The target is CRISPR-associated endoribonuclease Cas2 from Acholeplasmataceae bacterium.

Target sequence: MYIIVSYDVNACRCNKVNKILKKYLFNIHNSVFEGELTNKQYLNLKNELYKTIHFDEDRVIFYLMLSNKYIRKEYMGEKVEINCLY

Starting minibinder: SKRRKEFKELAKHLLKQPERHVQKILDENPDASESKEEEIRKAIIEVMKFFKEVIEDLRRRFLRQ

Computed backbone of the complex, before any changes:
Amino acid sequence: MYIIVSYDVNACRCNKVNKILKKYLFNIHNSVFEGELTNKQYLNLKNELYKTIHFDEDRVIFYLMLSNKYIRKEYMGEKVEINCLY
Amino acid sequence: SKRRKEFKELAKHLLKQPERHVQKILDENPDASESKEEEIRKAIIEVMKFFKEVIEDLRRRFLRQ
Repeated sequence: MYIIVSYDVNACRCNKVNKILKKYLFNIHNSVFEGELTNKQYLNLKNELYKTIHFDEDRVIFYLMLSNKYIRKEYMGEKVEINCLY
Repeated sequence: SKRRKEFKELAKHLLKQPERHVQKILDENPDASESKEEEIRKAIIEVMKFFKEVIEDLRRRFLRQ
């Protein structure tokens, strides 16, 4: 499958998240990665990120192109329209 | 601004990707029959939708408007 991953995480976790993603994907921007993964590799990537991010303030978005006619968008972590709280 | 420049460079990269994926579809289906032509067209449309959505989401994040 082809995948793009973008993330918005606390600065203290940026290096670790970046290091995890570099094991699987190519970095096209500081917080944006692309590449091709098997389903097993995708599950492994998600497990590593799940153990690392803080769900109350971090967000990871996965854009998946499975078969050529099946696309998905998946989220991990929290929605931080928190800047709207005041 | 710096963030606008970052987005433009990222978008430029992503806008090159649809052609690569379309070419891969065409290469995998040389001499496609008429019965496969509709499937190929749908696959190309999905490639375009995918990159359009990614670029639009990144535009909102980087430009915050």

Every structure and binding outcome here comes from computational prediction rather than measurement.

## Mutant 1

Binder F62, on helix 2, rests against target H29. What does F62N do?

Result: Predicted affinity decreases, and the starting design remains the incumbent. N62 has no lasting partner, although binder L58 now meets target V32. A small polar side chain probably covers the histidine ring poorly.

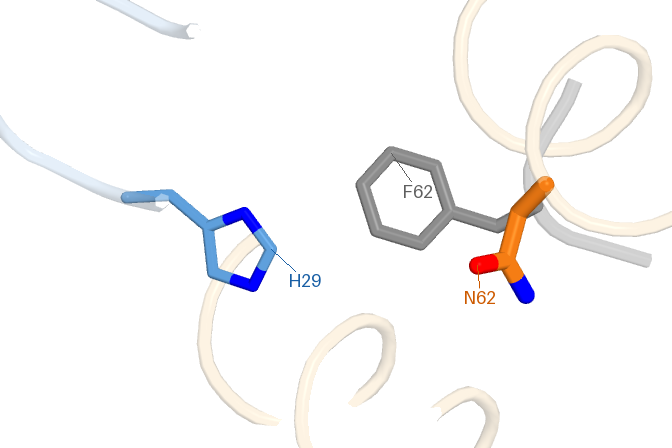
F62N beside target H29, with the old side chain gray, the new one orange and the target blue. These views use one predicted model apiece and draw its polar contacts as dashes; only those that persist from model to model count as bonds in the text.

## Mutant 2

On helix 1, binder H21 lies against target Y2. How does H21F fare?

Result: It comes out far behind in the prediction and is dropped. No reliable binding arrangement emerges, so the cause is uncertain, but histidine's smaller size or polarity may matter.

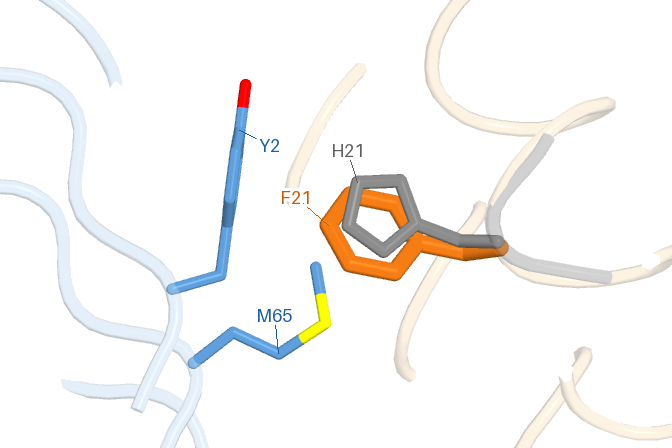
H21F overlaid on the incumbent's pose, near target Y2 and M65.

## Mutant 3

Binder H13, on helix 1, contacts target I28 and E34, hydrogen bonding to the latter. What follows from H13Y?

Result: The swap is predicted to strengthen binding and joins the incumbent. Y13 keeps the same partners and hydrogen bond. Its larger ring may cover I28 better while its hydroxyl reaches the carboxylate.

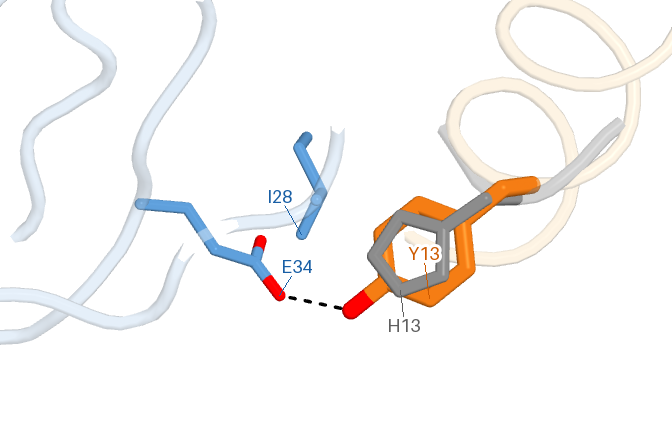
H13Y with target I28 and E34.

## Mutant 4

On helix 2, binder F50 sits among target Y2, I4, Y63, L64, M65 and I71, while binder F62 meets target H29. What about F50M/F62Y?

Result: The pair is expected to reduce affinity, so the incumbent stays. M50 loses L64, and Y62 only grazes H29. Binder E6, E46 and E53 gain packing against target H29, I71 and K73, respectively. A looser fit at either swapped position could be responsible.

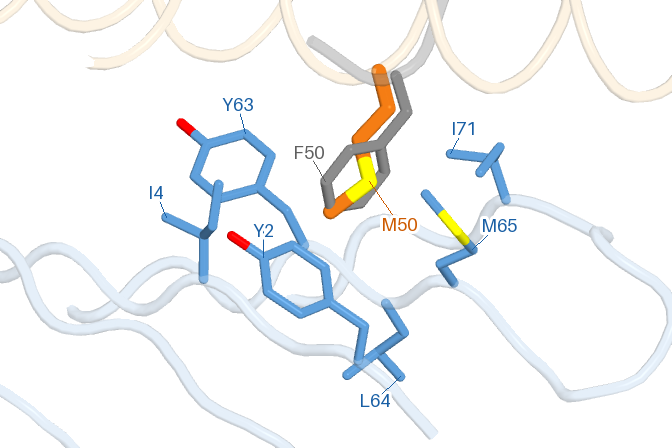
F50M among target Y2, I4, Y63, L64, M65 and I71.

## Mutant 5

Binder F51, on helix 2, presses against target Y2 and I4. How does F51L compare?

Result: Predicted affinity decreases sharply, and F51 stays. The mutant finds no convincing placement. Leucine is also hydrophobic, which suggests that this patch needs the ring's size or shape.

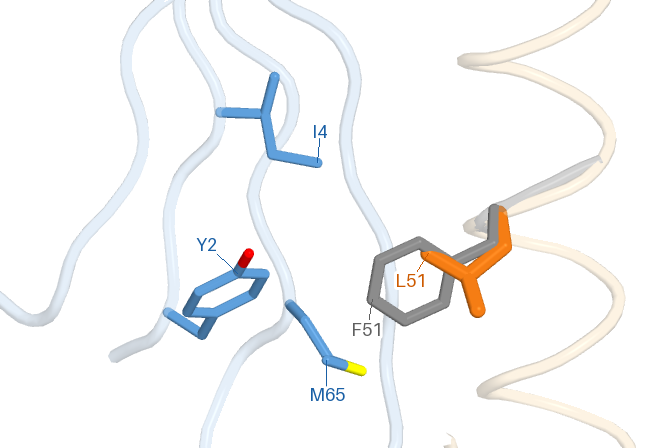
F51L with target Y2, I4 and M65.

## Mutant 6

Binder K49, on helix 2, brushes target I71, and binder F62 contacts target H29. What does K49F/F62S bring?

Result: The pair is predicted to be harmful and is discarded. F49 still only brushes I71, and S62 has no stable contact. Elsewhere, binder E6 hydrogen bonds to target H29, binder E46 meets target K69, and binder H21 leaves target M65. Binder R61 shifts its hydrogen bond from target S31 to S6. Lost packing at position 62 is a plausible cause, as with F62N.

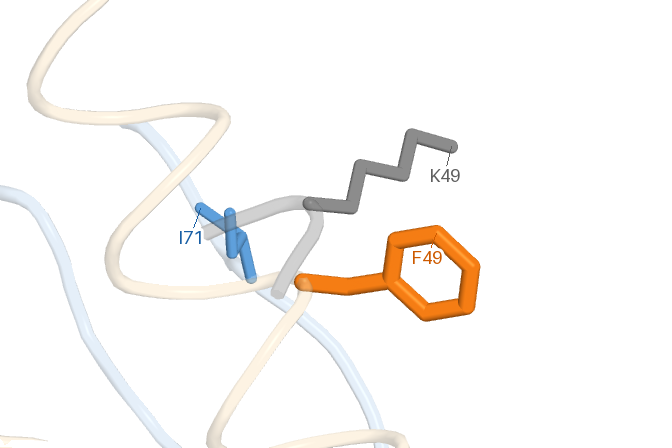
K49F beside target I71.

## Mutant 7

Binder E53, on helix 2, forms a salt bridge with target K73, while binder F62 leans on target H29. What happens with E53R/F62L?

Result: Predicted affinity is about unchanged, and the incumbent stands. R53 puts a positive charge near K73, and L62 retains H29. Binder F51 and L58 gain target M65 and V32, respectively, while binder I25 loses target K69. The salt bridge may be dispensable, or the added packing may offset its loss.

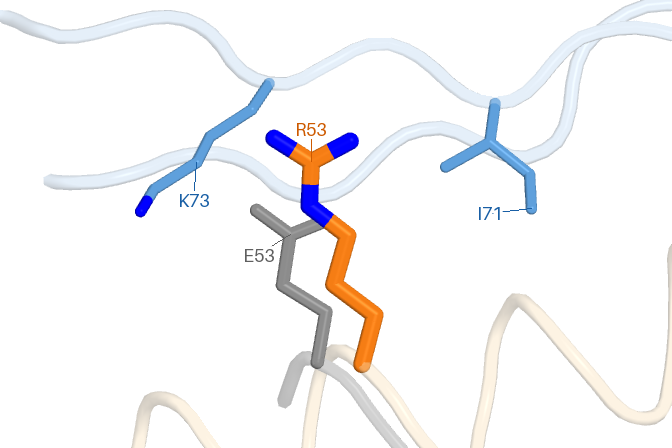
E53R near target I71 and K73.

## Mutant 8

Binder L14, on helix 1, lightly contacts target I4 and I28, and binder E46, on helix 2, skims target K69 and I71. How does L14F/E46D do?

Result: It is predicted to weaken binding greatly, and neither swap is kept. There is no dependable complex to explain why. Phenylalanine might crowd the interface, or the shorter aspartate might destabilize its helix.

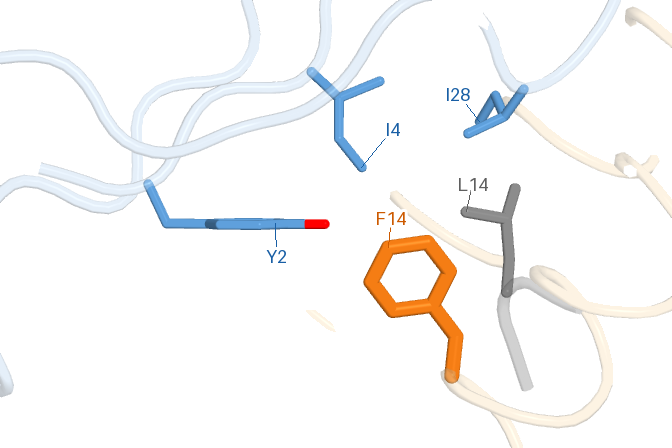
L14F with target Y2, I4 and I28.

## Mutant 9

Binder Y13 covers target I28 and hydrogen bonds to target E34. What is the effect of Y13A?

Result: This mutant falls far behind in the prediction, so Y13 remains. Alanine scarcely reaches I28 and loses E34, which pairs with binder R20. Among other shifts, the binder's E53 salt bridge and F62 packing disappear, and its R61 approaches the like-charged target R59. The large side chain at position 13 seems to help seat the whole binder.

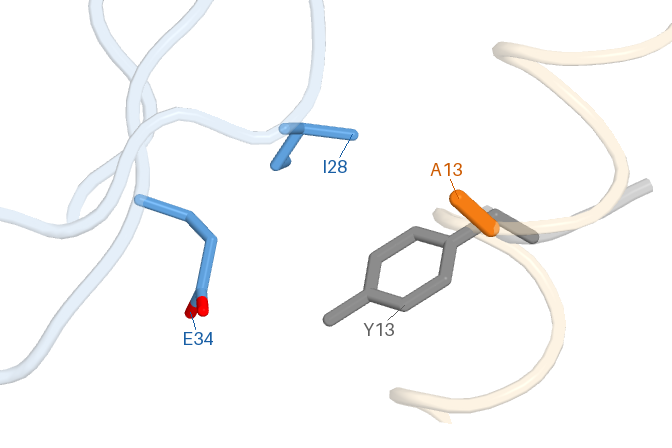
Y13A with target I28 and E34.

## Mutant 10

Binder E46 makes only glancing contact with target K69 and I71, and binder F62 rests on target H29. Where does E46Q/F62M land?

Result: It comes out ahead in the prediction and becomes the incumbent. Q46 settles against both K69 and I71, while M62 keeps H29. A neutral amide may sit more easily beside I71 than a carboxylate does, though either swap could supply the gain.

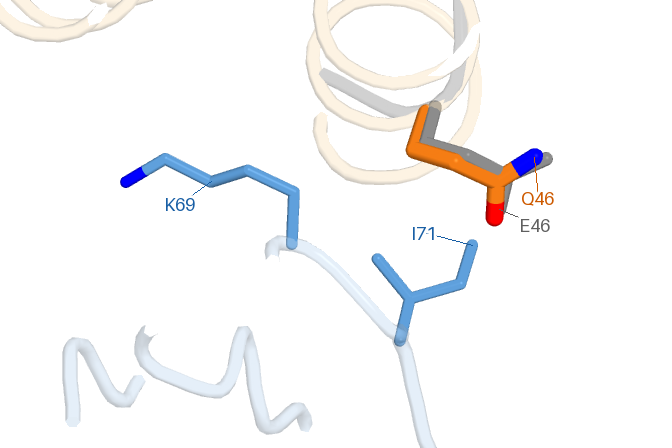
E46Q beside target K69 and I71.

## Mutant 11

Binder L10, on helix 1, touches target I28 and H29, and binder E53 pairs with target K73. What comes of L10N/E53I?

Result: Predicted affinity increases, and both swaps carry forward. N10 hydrogen bonds to the target's H29 backbone and contacts its H29 and V32. I53 trades the salt bridge for packing against target Y63 and I71. Binder E6 also engages target N30 and S31, and binder E9 meets H29. The new polar anchor, the wider hydrophobic patch or both may contribute.

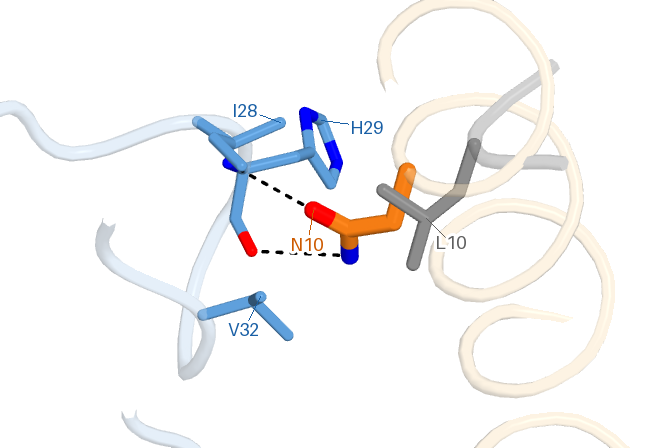
L10N with target I28, H29 and V32.

## Mutant 12

On helix 1, binder K2 has no regular target partner, while binder L14 now lies against target I28. What does K2R/L14I change?

Result: The pair is expected to reduce affinity greatly and is set aside. The binder cannot be placed reliably. Isoleucine's branching near the backbone may fit poorly at position 14, but an effect of K2R cannot be excluded.

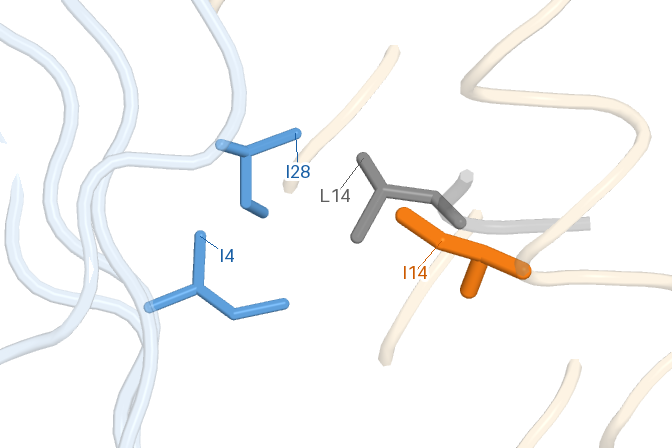
L14I overlaid on the incumbent's pose, near target I4 and I28.

## Mutant 13

On helix 2, binder F51 contacts target Y2 and I4, and binder R61 now hydrogen bonds to target S6. How does F51Y/R61N fare?

Result: Predicted affinity decreases steeply, leaving the incumbent in place. Y51 hydrogen bonds to Y2 and keeps I4, but N61 only grazes target R59 and I61. Binder N10 loses target H29, and binder K24 loses its salt bridge to target E36. The added hydroxyl or the shortened reach at position 61 may shift the binder.

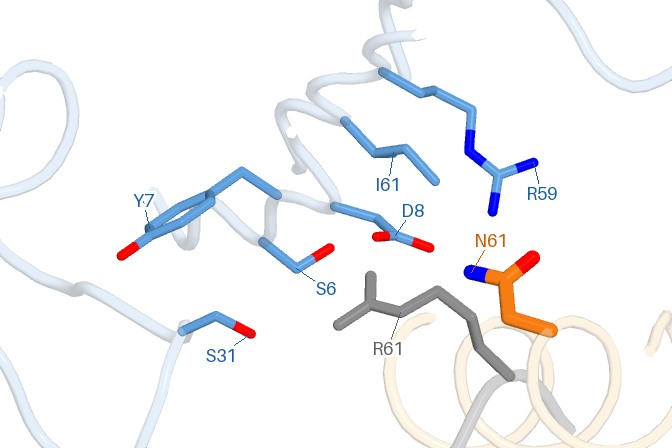
R61N near target S6, S31, R59 and I61.

## Mutant 14

Binder D57, on helix 2, touches and hydrogen bonds to target Y63 and forms a salt bridge with target K73. What about D57Y?

Result: The swap is predicted to be very harmful and is rejected. No credible complex emerges. Tyrosine cannot form the salt bridge, and its bulk may also crowd Y63.

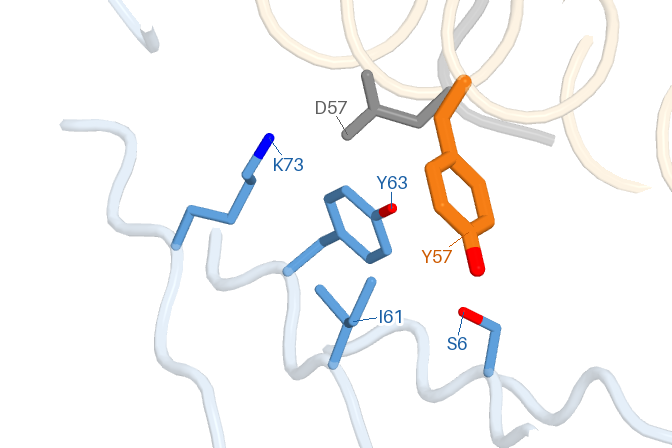
D57Y overlaid on the incumbent's pose, with target S6, I61, Y63 and K73.

## Mutant 15

Binder F50 fills the target's hydrophobic patch around I4, Y63 and M65, and binder R61 bonds to target S6. What does F50A/R61L do?

Result: It comes out far behind in the prediction, with no trustworthy placement, and the incumbent holds. Alanine probably leaves a cavity, and leucine cannot make arginine's side-chain hydrogen bond. Their effects cannot be separated here.

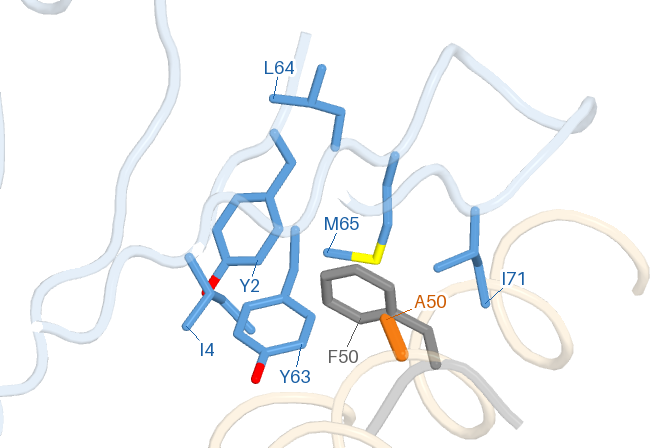
F50A among target Y2, I4, Y63, L64, M65 and I71.

## Mutant 16

Binder E9 and N10 both touch target H29, and N10 also bonds to its backbone and meets target V32. How does E9I/N10Q compare?

Result: The pair is predicted to weaken binding severely and is not kept. Its position on the target is unresolved. Glutamine's extra length may misalign the hydrogen bond, or isoleucine may suit position 9 poorly.

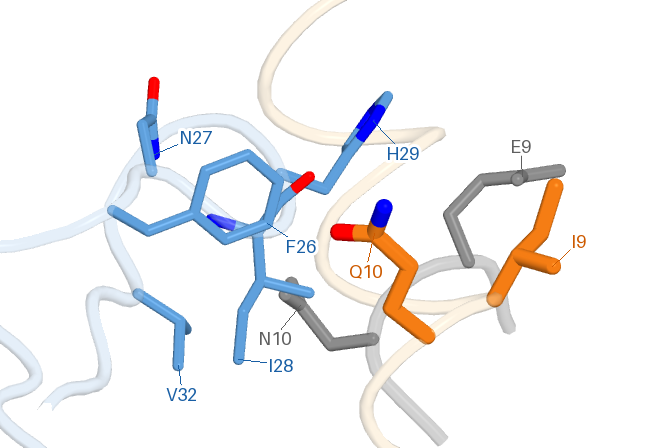
E9I/N10Q overlaid on the incumbent's pose, near target I28, H29 and V32.

## What does this target want from a binder?

The best design carries L10N/H13Y/E46Q/E53I/F62M and comes out far ahead of the start in the prediction, with a confidently modelled interface.

Final sequence: SKRRKEFKENAKYLLKQPERHVQKILDENPDASESKEEEIRKAIIQVMKFFKIVIEDLRRRMLRQ

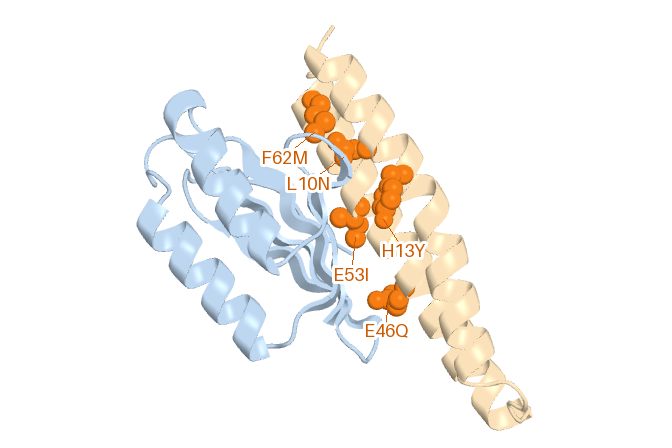
The final complex, with the target pale blue, the binder pale orange and side chains that differ from the start as orange spheres.

The predictions favor hydrophobic cover for the target's strand residues Y2, I4, Y63, M65 and I71. The binder supplies it with phenylalanines at 50 and 51, supported by V47, I53 and V54. Around that core, they favor binder D57 for target Y63 and K73, and a sizeable nonpolar residue at binder position 62 for target H29. Support for the binder's neutral Q46, long R61, F50 and I53 comes only from paired swaps.

On helix 1, the predictions favor tyrosine at 13, spanning target I28 and E34, and histidine at 21. The best design also keeps leucine at 14 and uses asparagine at 10 to reach the target's H29 backbone.

They argue against alanine at binder position 13, phenylalanine at 21, leucine at 51, tyrosine at 57 and small polar residues at 62. Paired swaps also suggest caution about shrinking binder F50 or reshaping its L14 and N10.